Side-chain replacements in a nanobody against a Proteus terrae leucine-rich repeat protein

The starting design is a 113-residue nanobody that sits against the strands and neighboring loops of a leucine-rich repeat domain-containing protein from Proteus terrae. All structures and outcomes here come from computation, and none has been measured experimentally.

Target sequence: MLHQHSTSKSKSKSKSELNLDSADHKEIDSFITSPSLYTVISAYNNQLAHIPIEIEKLTQLQMLDLGHNKINHIIDEIGKLKELQFIYLSDNNLG

Starting nanobody: EVQLVESGGGVVQPGGSLRLSCVASRIDLSDSSMAWYRQTPGNQRDWLATINVEGTTLYADSVKGRFTVSRDNAKNTVYLQMNSLRPEDTALYYCRDFWYDYWGQGTLVTVSS

Predicted starting complex, target first:
Amino acid sequence: MLHQHSTSKSKSKSKSELNLDSADHKEIDSFITSPSLYTVISAYNNQLAHIPIEIEKLTQLQMLDLGHNKINHIIDEIGKLKELQFIYLSDNNLG
Amino acid sequence: EVQLVESGGGVVQPGGSLRLSCVASRIDLSDSSMAWYRQTPGNQRDWLATINVEGTTLYADSVKGRFTVSRDNAKNTVYLQMNSLRPEDTALYYCRDFWYDYWGQGTLVTVSS
């Protein structure tokens, strides 16, 4: 009989933070399974050519890190994200 | 020649505190958002906290309420005050500059009895 009272340390029971860094992703839309819940998405150092297509559904997003990718265009839908305070696109193909 | 140098790591007992420093040379941190990350072997670096040029902060859920990021632009330095440390906080801690996209070499924090 294994431990029934074993308690994990306090950690976030819901993952509002999606970490897809450094994994050679060419797109991340398929990983965004609960768009209204994420407050942080990081996909730093991948091969993304564009910002996620349904970005406007990320209504709780506060931080988006897409640095070190191949993004060549910023879409207007980013401006609809009222909670977004931290957006990082360094080292991309924007110009 | 741009360098971010973390310091202040060490061995501490559970429930203890440490203050990490990240000192920059050859860049002016006052124009950059800064962040702290940590990494355990075999895993990607995990984001912990960000502070922007205006001093606004954001924390990962795993450290919210226990860690505090701050900056002292006059010293070209960013800090991470870590309280109520747990064994799972054992990691190599990095700072990152978002303007030039540089990383430090890391400072090791070990939380062990």

Residues are numbered sequentially along each chain, not by an antibody scheme. Of the nanobody's three binding loops, CDR1 meets target Tyr88, CDR2 gathers around target Phe86, and CDR3 reaches target Tyr44, Asp65, His68 and Tyr88. The framework also takes part, with Trp47 against target Val40 and Met63, Trp103 against target Tyr44, and hydrogen bonds to the target between Ser16 and Asp21. Each new design is made from, and compared with, the best so far, called the working design.

Design 1. With Trp99→Asn in CDR3, the modelled interface improves. The tryptophan has no steady target contact, and the asparagine only grazes target Ser90. Elsewhere, nanobody Asp101 trades its hydrogen bond with target Tyr44 for one with Ser90, and nanobody Asp61 gains one with target Ser14. The benefit may be indirect, with the smaller, polar residue letting the loop settle differently. This becomes the working design.

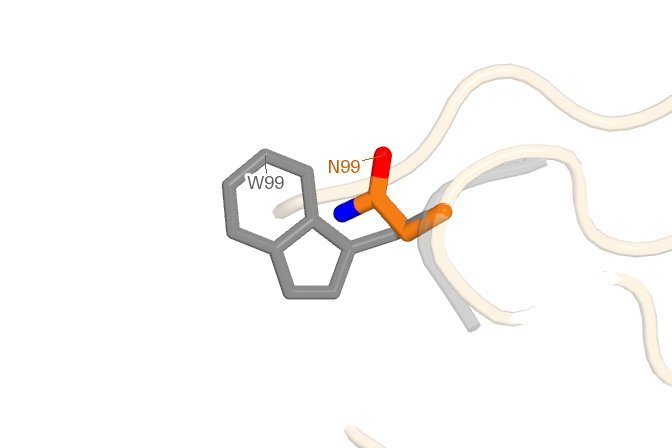
Trp99→Asn, with no target residue close enough to draw; close-ups show the old side chain in gray, the new in orange and target residues in blue. These views use one predicted model apiece and draw its polar contacts as dashes; the discussion ignores those that don't recur across predictions.

Design 2. Thr50→Ser in CDR2 makes the modelled interaction weaker. Threonine lies against both target Phe86 and Tyr88, whereas serine, a methyl group smaller, reaches only Phe86. Nanobody Ser33 also loses its hydrogen bond to target Tyr88, and Asp101 switches back from target Ser90 to Tyr44. The methyl probably helps fill the space beside the rings, and threonine stays.

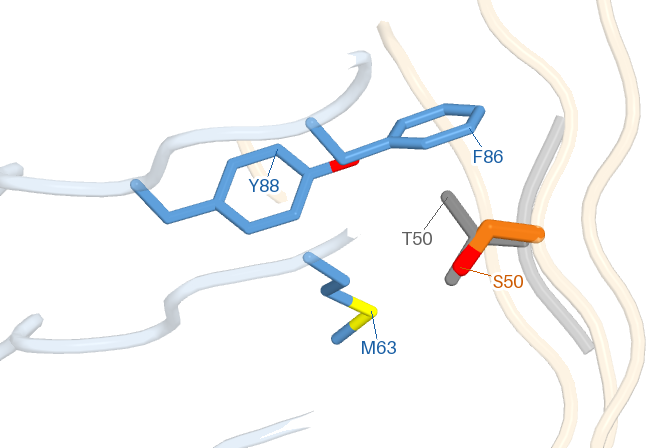
Thr50→Ser with target Met63, Phe86 and Tyr88.

Design 3. After Arg96→Tyr in CDR3, the nanobody is far less likely to bind, by the model. Arginine rests against target Tyr44 and forms a salt bridge with target Asp65. The variant has no reliable predicted placement, plausibly because a neutral ring cannot supply that charge pairing.

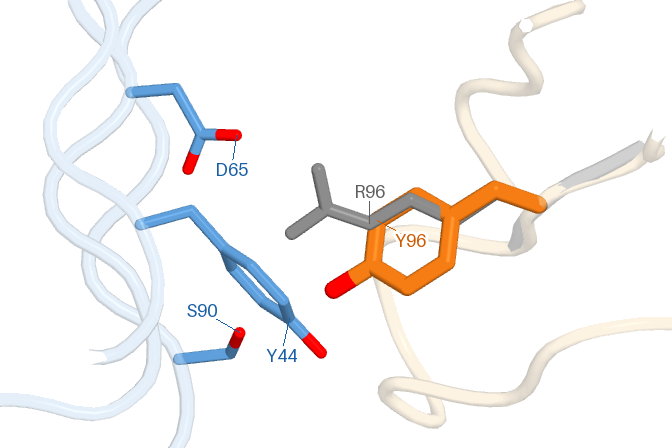
Arg96→Tyr, laid onto the earlier design's pose, with target Tyr44, Asp65 and Ser90.

Design 4. The replacement Arg96→Glu makes the modelled interface deteriorate sharply. Again the complex cannot be placed with confidence. Glutamate would put a negative charge near target Asp65, presumably turning attraction into repulsion. Arg96 is retained.

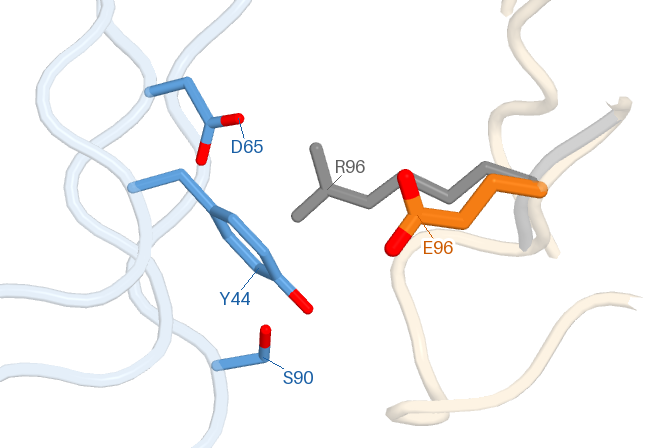
Arg96→Glu, laid onto the earlier design's pose, with target Tyr44, Asp65 and Ser90.

Design 5. With Leu58→Phe in CDR2, the modelled interaction gets much weaker. Leucine nestles against target Gln62, Met63 and Phe86, while the variant finds no dependable binding position. Both side chains are hydrophobic, so the larger, rigid ring may be the wrong shape for this patch. Leucine stays.

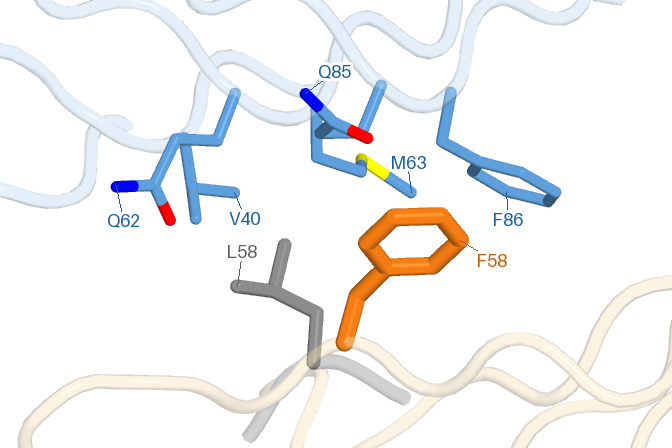
Leu58→Phe with target Val40, Gln62, Met63, Gln85 and Phe86.

Design 6. Asp101→Asn in CDR3 makes the nanobody more likely to bind, by the model. Aspartate hydrogen-bonds to target His68 and Ser90 and leans on His68. Asparagine gives up His68, keeps the Ser90 bond, lies against target Tyr44 and adds a hydrogen bond to target Asp91. A neutral amide can donate a hydrogen bond to a carboxylate that aspartate would repel, which probably explains the gain. Asn101 joins the working design.

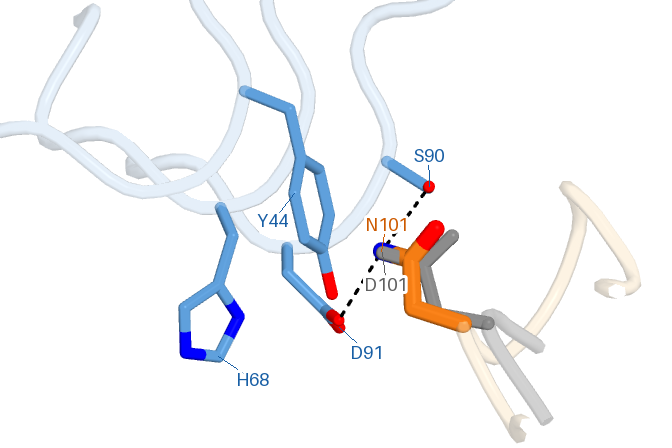
Asp101→Asn with target Tyr44, His68, Ser90 and Asp91.

Design 7. On making Phe98→Trp in CDR3, the modelled interface deteriorates greatly. In the working design, phenylalanine contacts target Met63 and Tyr88, with a backbone hydrogen bond to target Ser90. Tryptophan also reaches target Phe86, but the backbone bond moves to Tyr88, and nanobody Ser33 loses its hold on that tyrosine. Framework contacts shift from target Asp21 toward Asn19. The larger ring seems to gain contact by displacing its neighbors, and it is not kept.

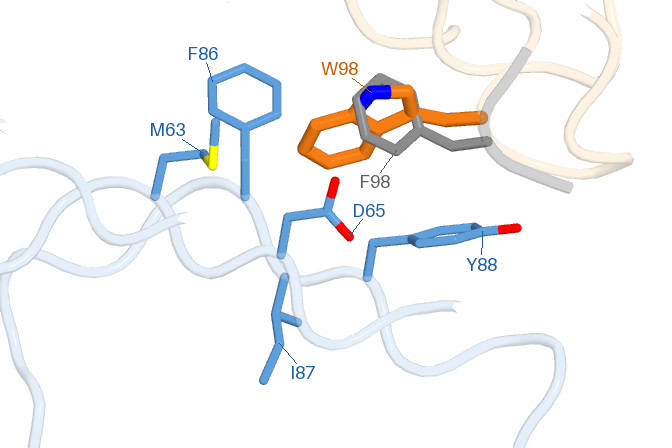
Phe98→Trp with target Met63, Asp65, Phe86 and Tyr88.

Design 8. Asn101→Met leaves the nanobody much less likely to bind, by the model. No convincing arrangement of the complex emerges. Methionine cannot reproduce the amide's hydrogen bonds to target Ser90 and Asp91, and is probably ill suited to so polar a site. Asparagine remains.

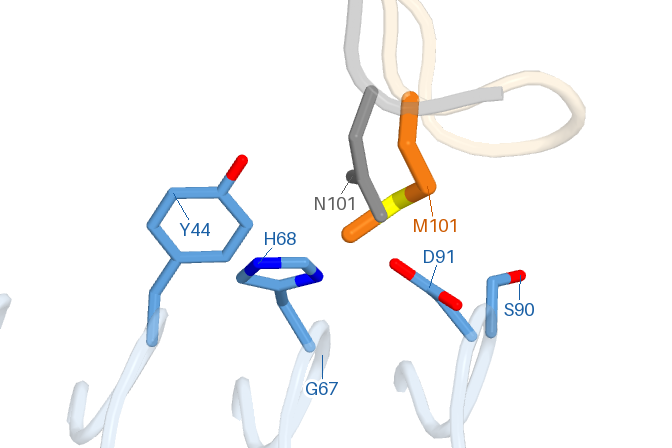
Asn101→Met with target Tyr44, His68, Ser90 and Asp91.

Design 9. With Phe98→Leu, the modelled interaction becomes far weaker. Leucine keeps the contact with target Tyr88 and the backbone bond to Ser90, but does not reach Met63. Nanobody Thr50 also parts from target Tyr88, and Asn101 shifts its packing from target Tyr44 to Asp91. A flat ring may support the surrounding contacts better than a branched chain does. Phe98 stays.

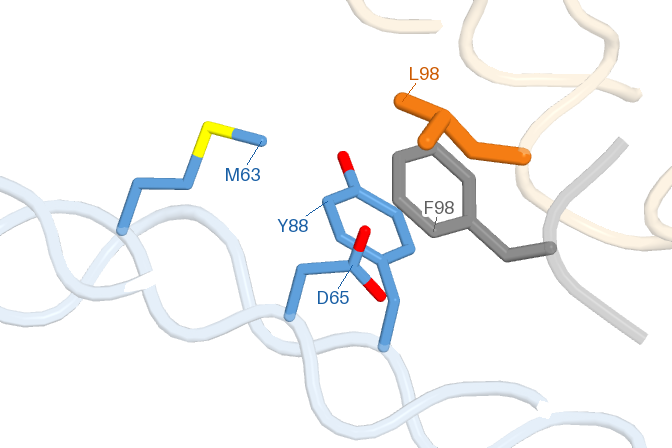
Phe98→Leu with target Met63, Asp65 and Tyr88.

Design 10. The modelled interface, after Thr50→Tyr, deteriorates severely. Tyrosine keeps target Phe86 but exchanges Tyr88 for Met63, while nanobody Trp47 loses target Met63 and picks up Glu17. The ring appears to crowd its neighbor. Together with the serine result, this suggests a closely sized space that threonine fits, so it is retained.

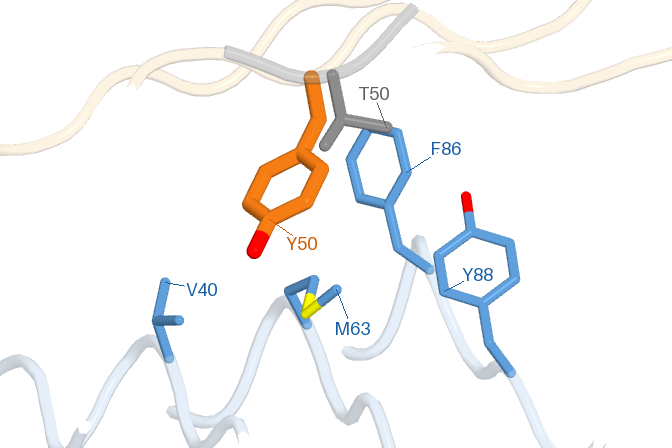
Thr50→Tyr with target Val40, Met63, Phe86 and Tyr88.

Design 11. Tyr100→Ile in CDR3 makes the modelled interaction much weaker. Either residue only brushes target Asp91, so direct contacts do not explain the result. Elsewhere, nanobody Thr50 loses target Tyr88, Asp61 stops packing against target Glu17, and Asn101 gains a bond to the backbone of target Ser90. Tyrosine may help shape the loop, and it stays.

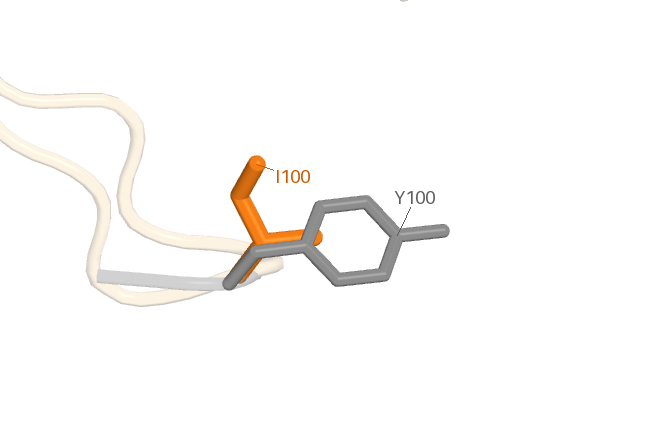
Tyr100→Ile, with no target residue close enough to draw.

Design 12. With Ser33→Asp in CDR1, the modelled interface improves. Both residues lie against target Tyr88 and hydrogen-bond to it, so the contact pattern does not reveal the cause. A carboxylate may be a better acceptor for the tyrosine hydroxyl. Asp33 is carried into the working design.

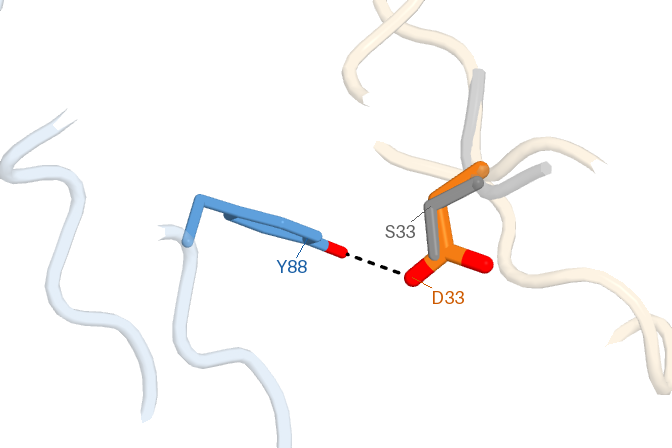
Ser33→Asp with target Tyr88.

Design 13. Phe98→Leu, now made alongside Asp33, leaves the nanobody less likely to bind, by the model. The penalty is smaller than before. Leucine again holds target Tyr88 and the backbone bond to Ser90 while losing Met63, and nanobody Thr50 again loses target Tyr88. This time Asn101 keeps its contacts, which may soften the loss. Phenylalanine is kept.

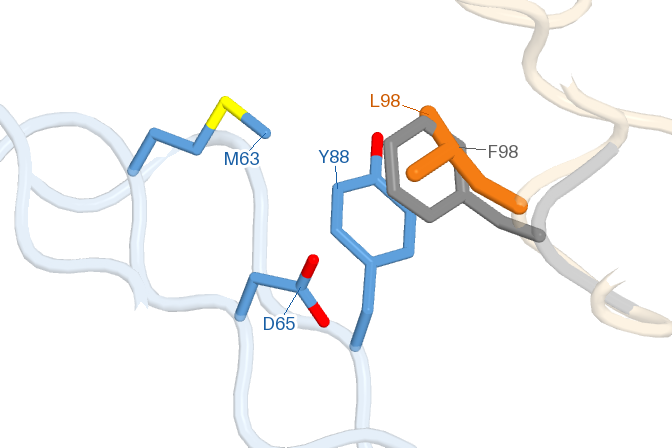
Phe98→Leu with target Met63, Asp65 and Tyr88.

Design 14. After Phe98→Tyr, the modelled interaction is essentially unchanged. Tyrosine preserves the contact with target Tyr88 and the backbone bond to Ser90. It too loses target Met63, so that loss alone is unlikely to explain the leucine results; a single aromatic ring that leaves its neighbors undisturbed seems to matter more. The working design keeps Phe98.

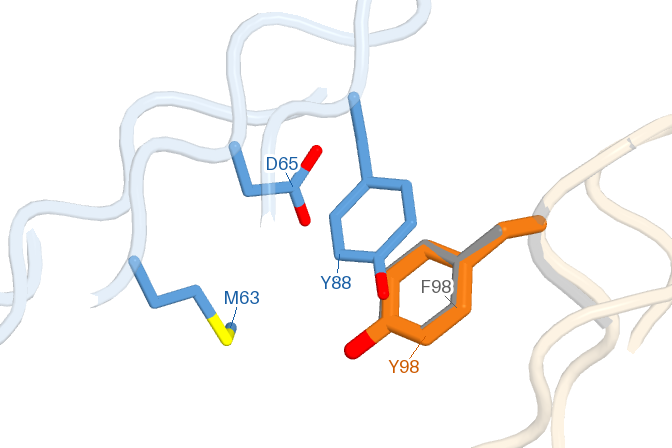
Phe98→Tyr with target Met63, Asp65 and Tyr88.

Design 15. With Leu58→Tyr, the nanobody is far less likely to bind, by the model. As with phenylalanine here, its position on the target becomes uncertain. This supports the inference that the patch formed by target Gln62, Met63 and Phe86 has no room for an aromatic ring. Leu58 remains.

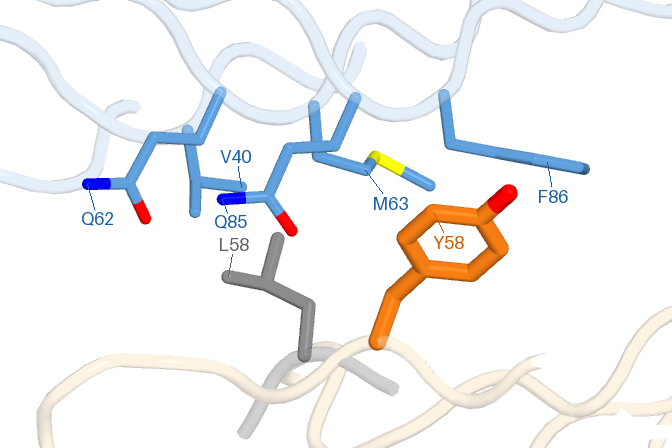
Leu58→Tyr with target Val40, Gln62, Met63, Gln85 and Phe86.

Design 16. Arg96→Asn causes the modelled interface to deteriorate markedly. The short, neutral side chain holds neither target Tyr44 nor Asp65. Nanobody Thr50 also loses target Tyr88, and Asn101 its bond to target Ser90. Aromatic, acidic and amide replacements all fare badly, suggesting that this site needs arginine's positive charge and reach, and it is retained.

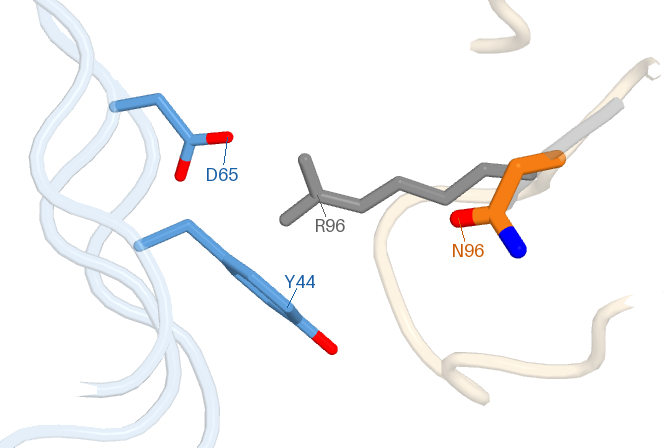
Arg96→Asn with target Tyr44 and Asp65.

Design 17. When Asn52→Tyr is made in CDR2, the modelled interaction gets far weaker. Asparagine sits against target Phe86, but the variant cannot be positioned reliably. Although tyrosine could in principle stack on that ring, its bulk may prevent a close approach. Asparagine stays.

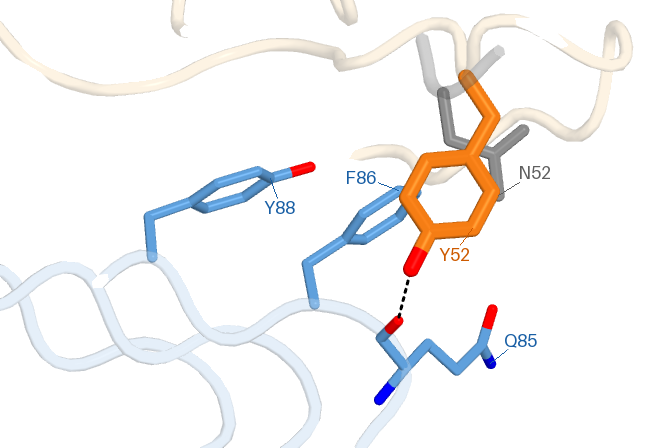
Asn52→Tyr with target Gln85, Phe86 and Tyr88.

Design 18. With Leu58→Thr, the modelled interface deteriorates substantially. Threonine keeps target Phe86 but lets go of Gln62 and Met63, and a new contact between nanobody Asp61 and target Ser14 does not compensate. The shorter, more polar side chain probably underfills the patch that the rings overfill. Leucine is kept.

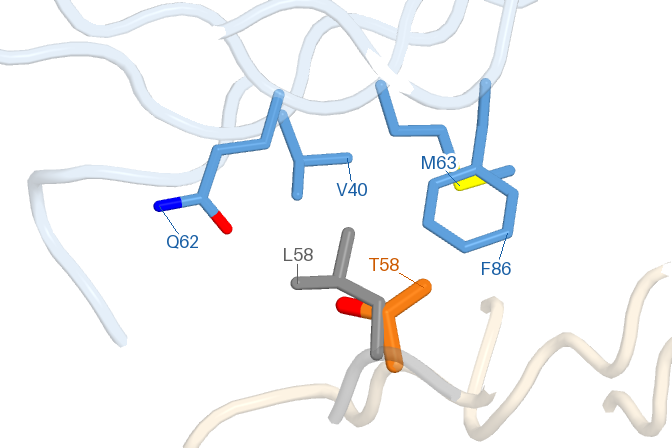
Leu58→Thr with target Val40, Gln62, Met63 and Phe86.

The best design overall is design 12, which combines Ser33→Asp, Trp99→Asn and Asp101→Asn. By the model, it is far more likely to bind than the starting nanobody, and its interface is predicted with confidence.

Final nanobody: EVQLVESGGGVVQPGGSLRLSCVASRIDLSDSDMAWYRQTPGNQRDWLATINVEGTTLYADSVKGRFTVSRDNAKNTVYLQMNSLRPEDTALYYCRDFNYNYWGQGTLVTVSS

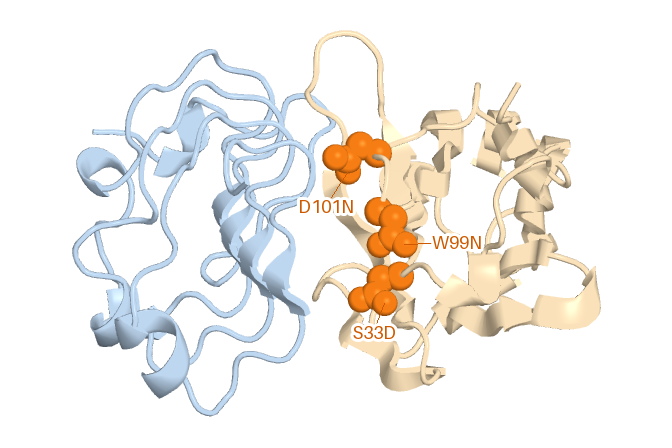
The final complex, with the target in pale blue, the nanobody in pale orange and the side chains that differ from the start as orange spheres.

Against this target, the predictions favor closely fitted side chains over the strand residues Met63, Phe86 and Tyr88. In the nanobody, that means threonine at 50, leucine at 58, compact asparagine at 52 and phenylalanine or tyrosine at 98, with aspartate at 33 bonding to target Tyr88. On the polar side, they favor arginine at 96 to pair with target Asp65, and asparagine at 101 to bond with target Ser90 and Asp91. Asn99 and Tyr100 are preferred despite having little direct contact. Nanobody Gln44, Arg45, Trp47, Thr56, Asp61 and Trp103 also carry the interface, though they remain untested.

The predictions disfavor aromatic rings at nanobody positions 50, 52 and 58, smaller residues at 50 and 58, tryptophan or leucine at 98, isoleucine at 100, an acidic or hydrophobic side chain at 101, and loss of the positive charge at 96.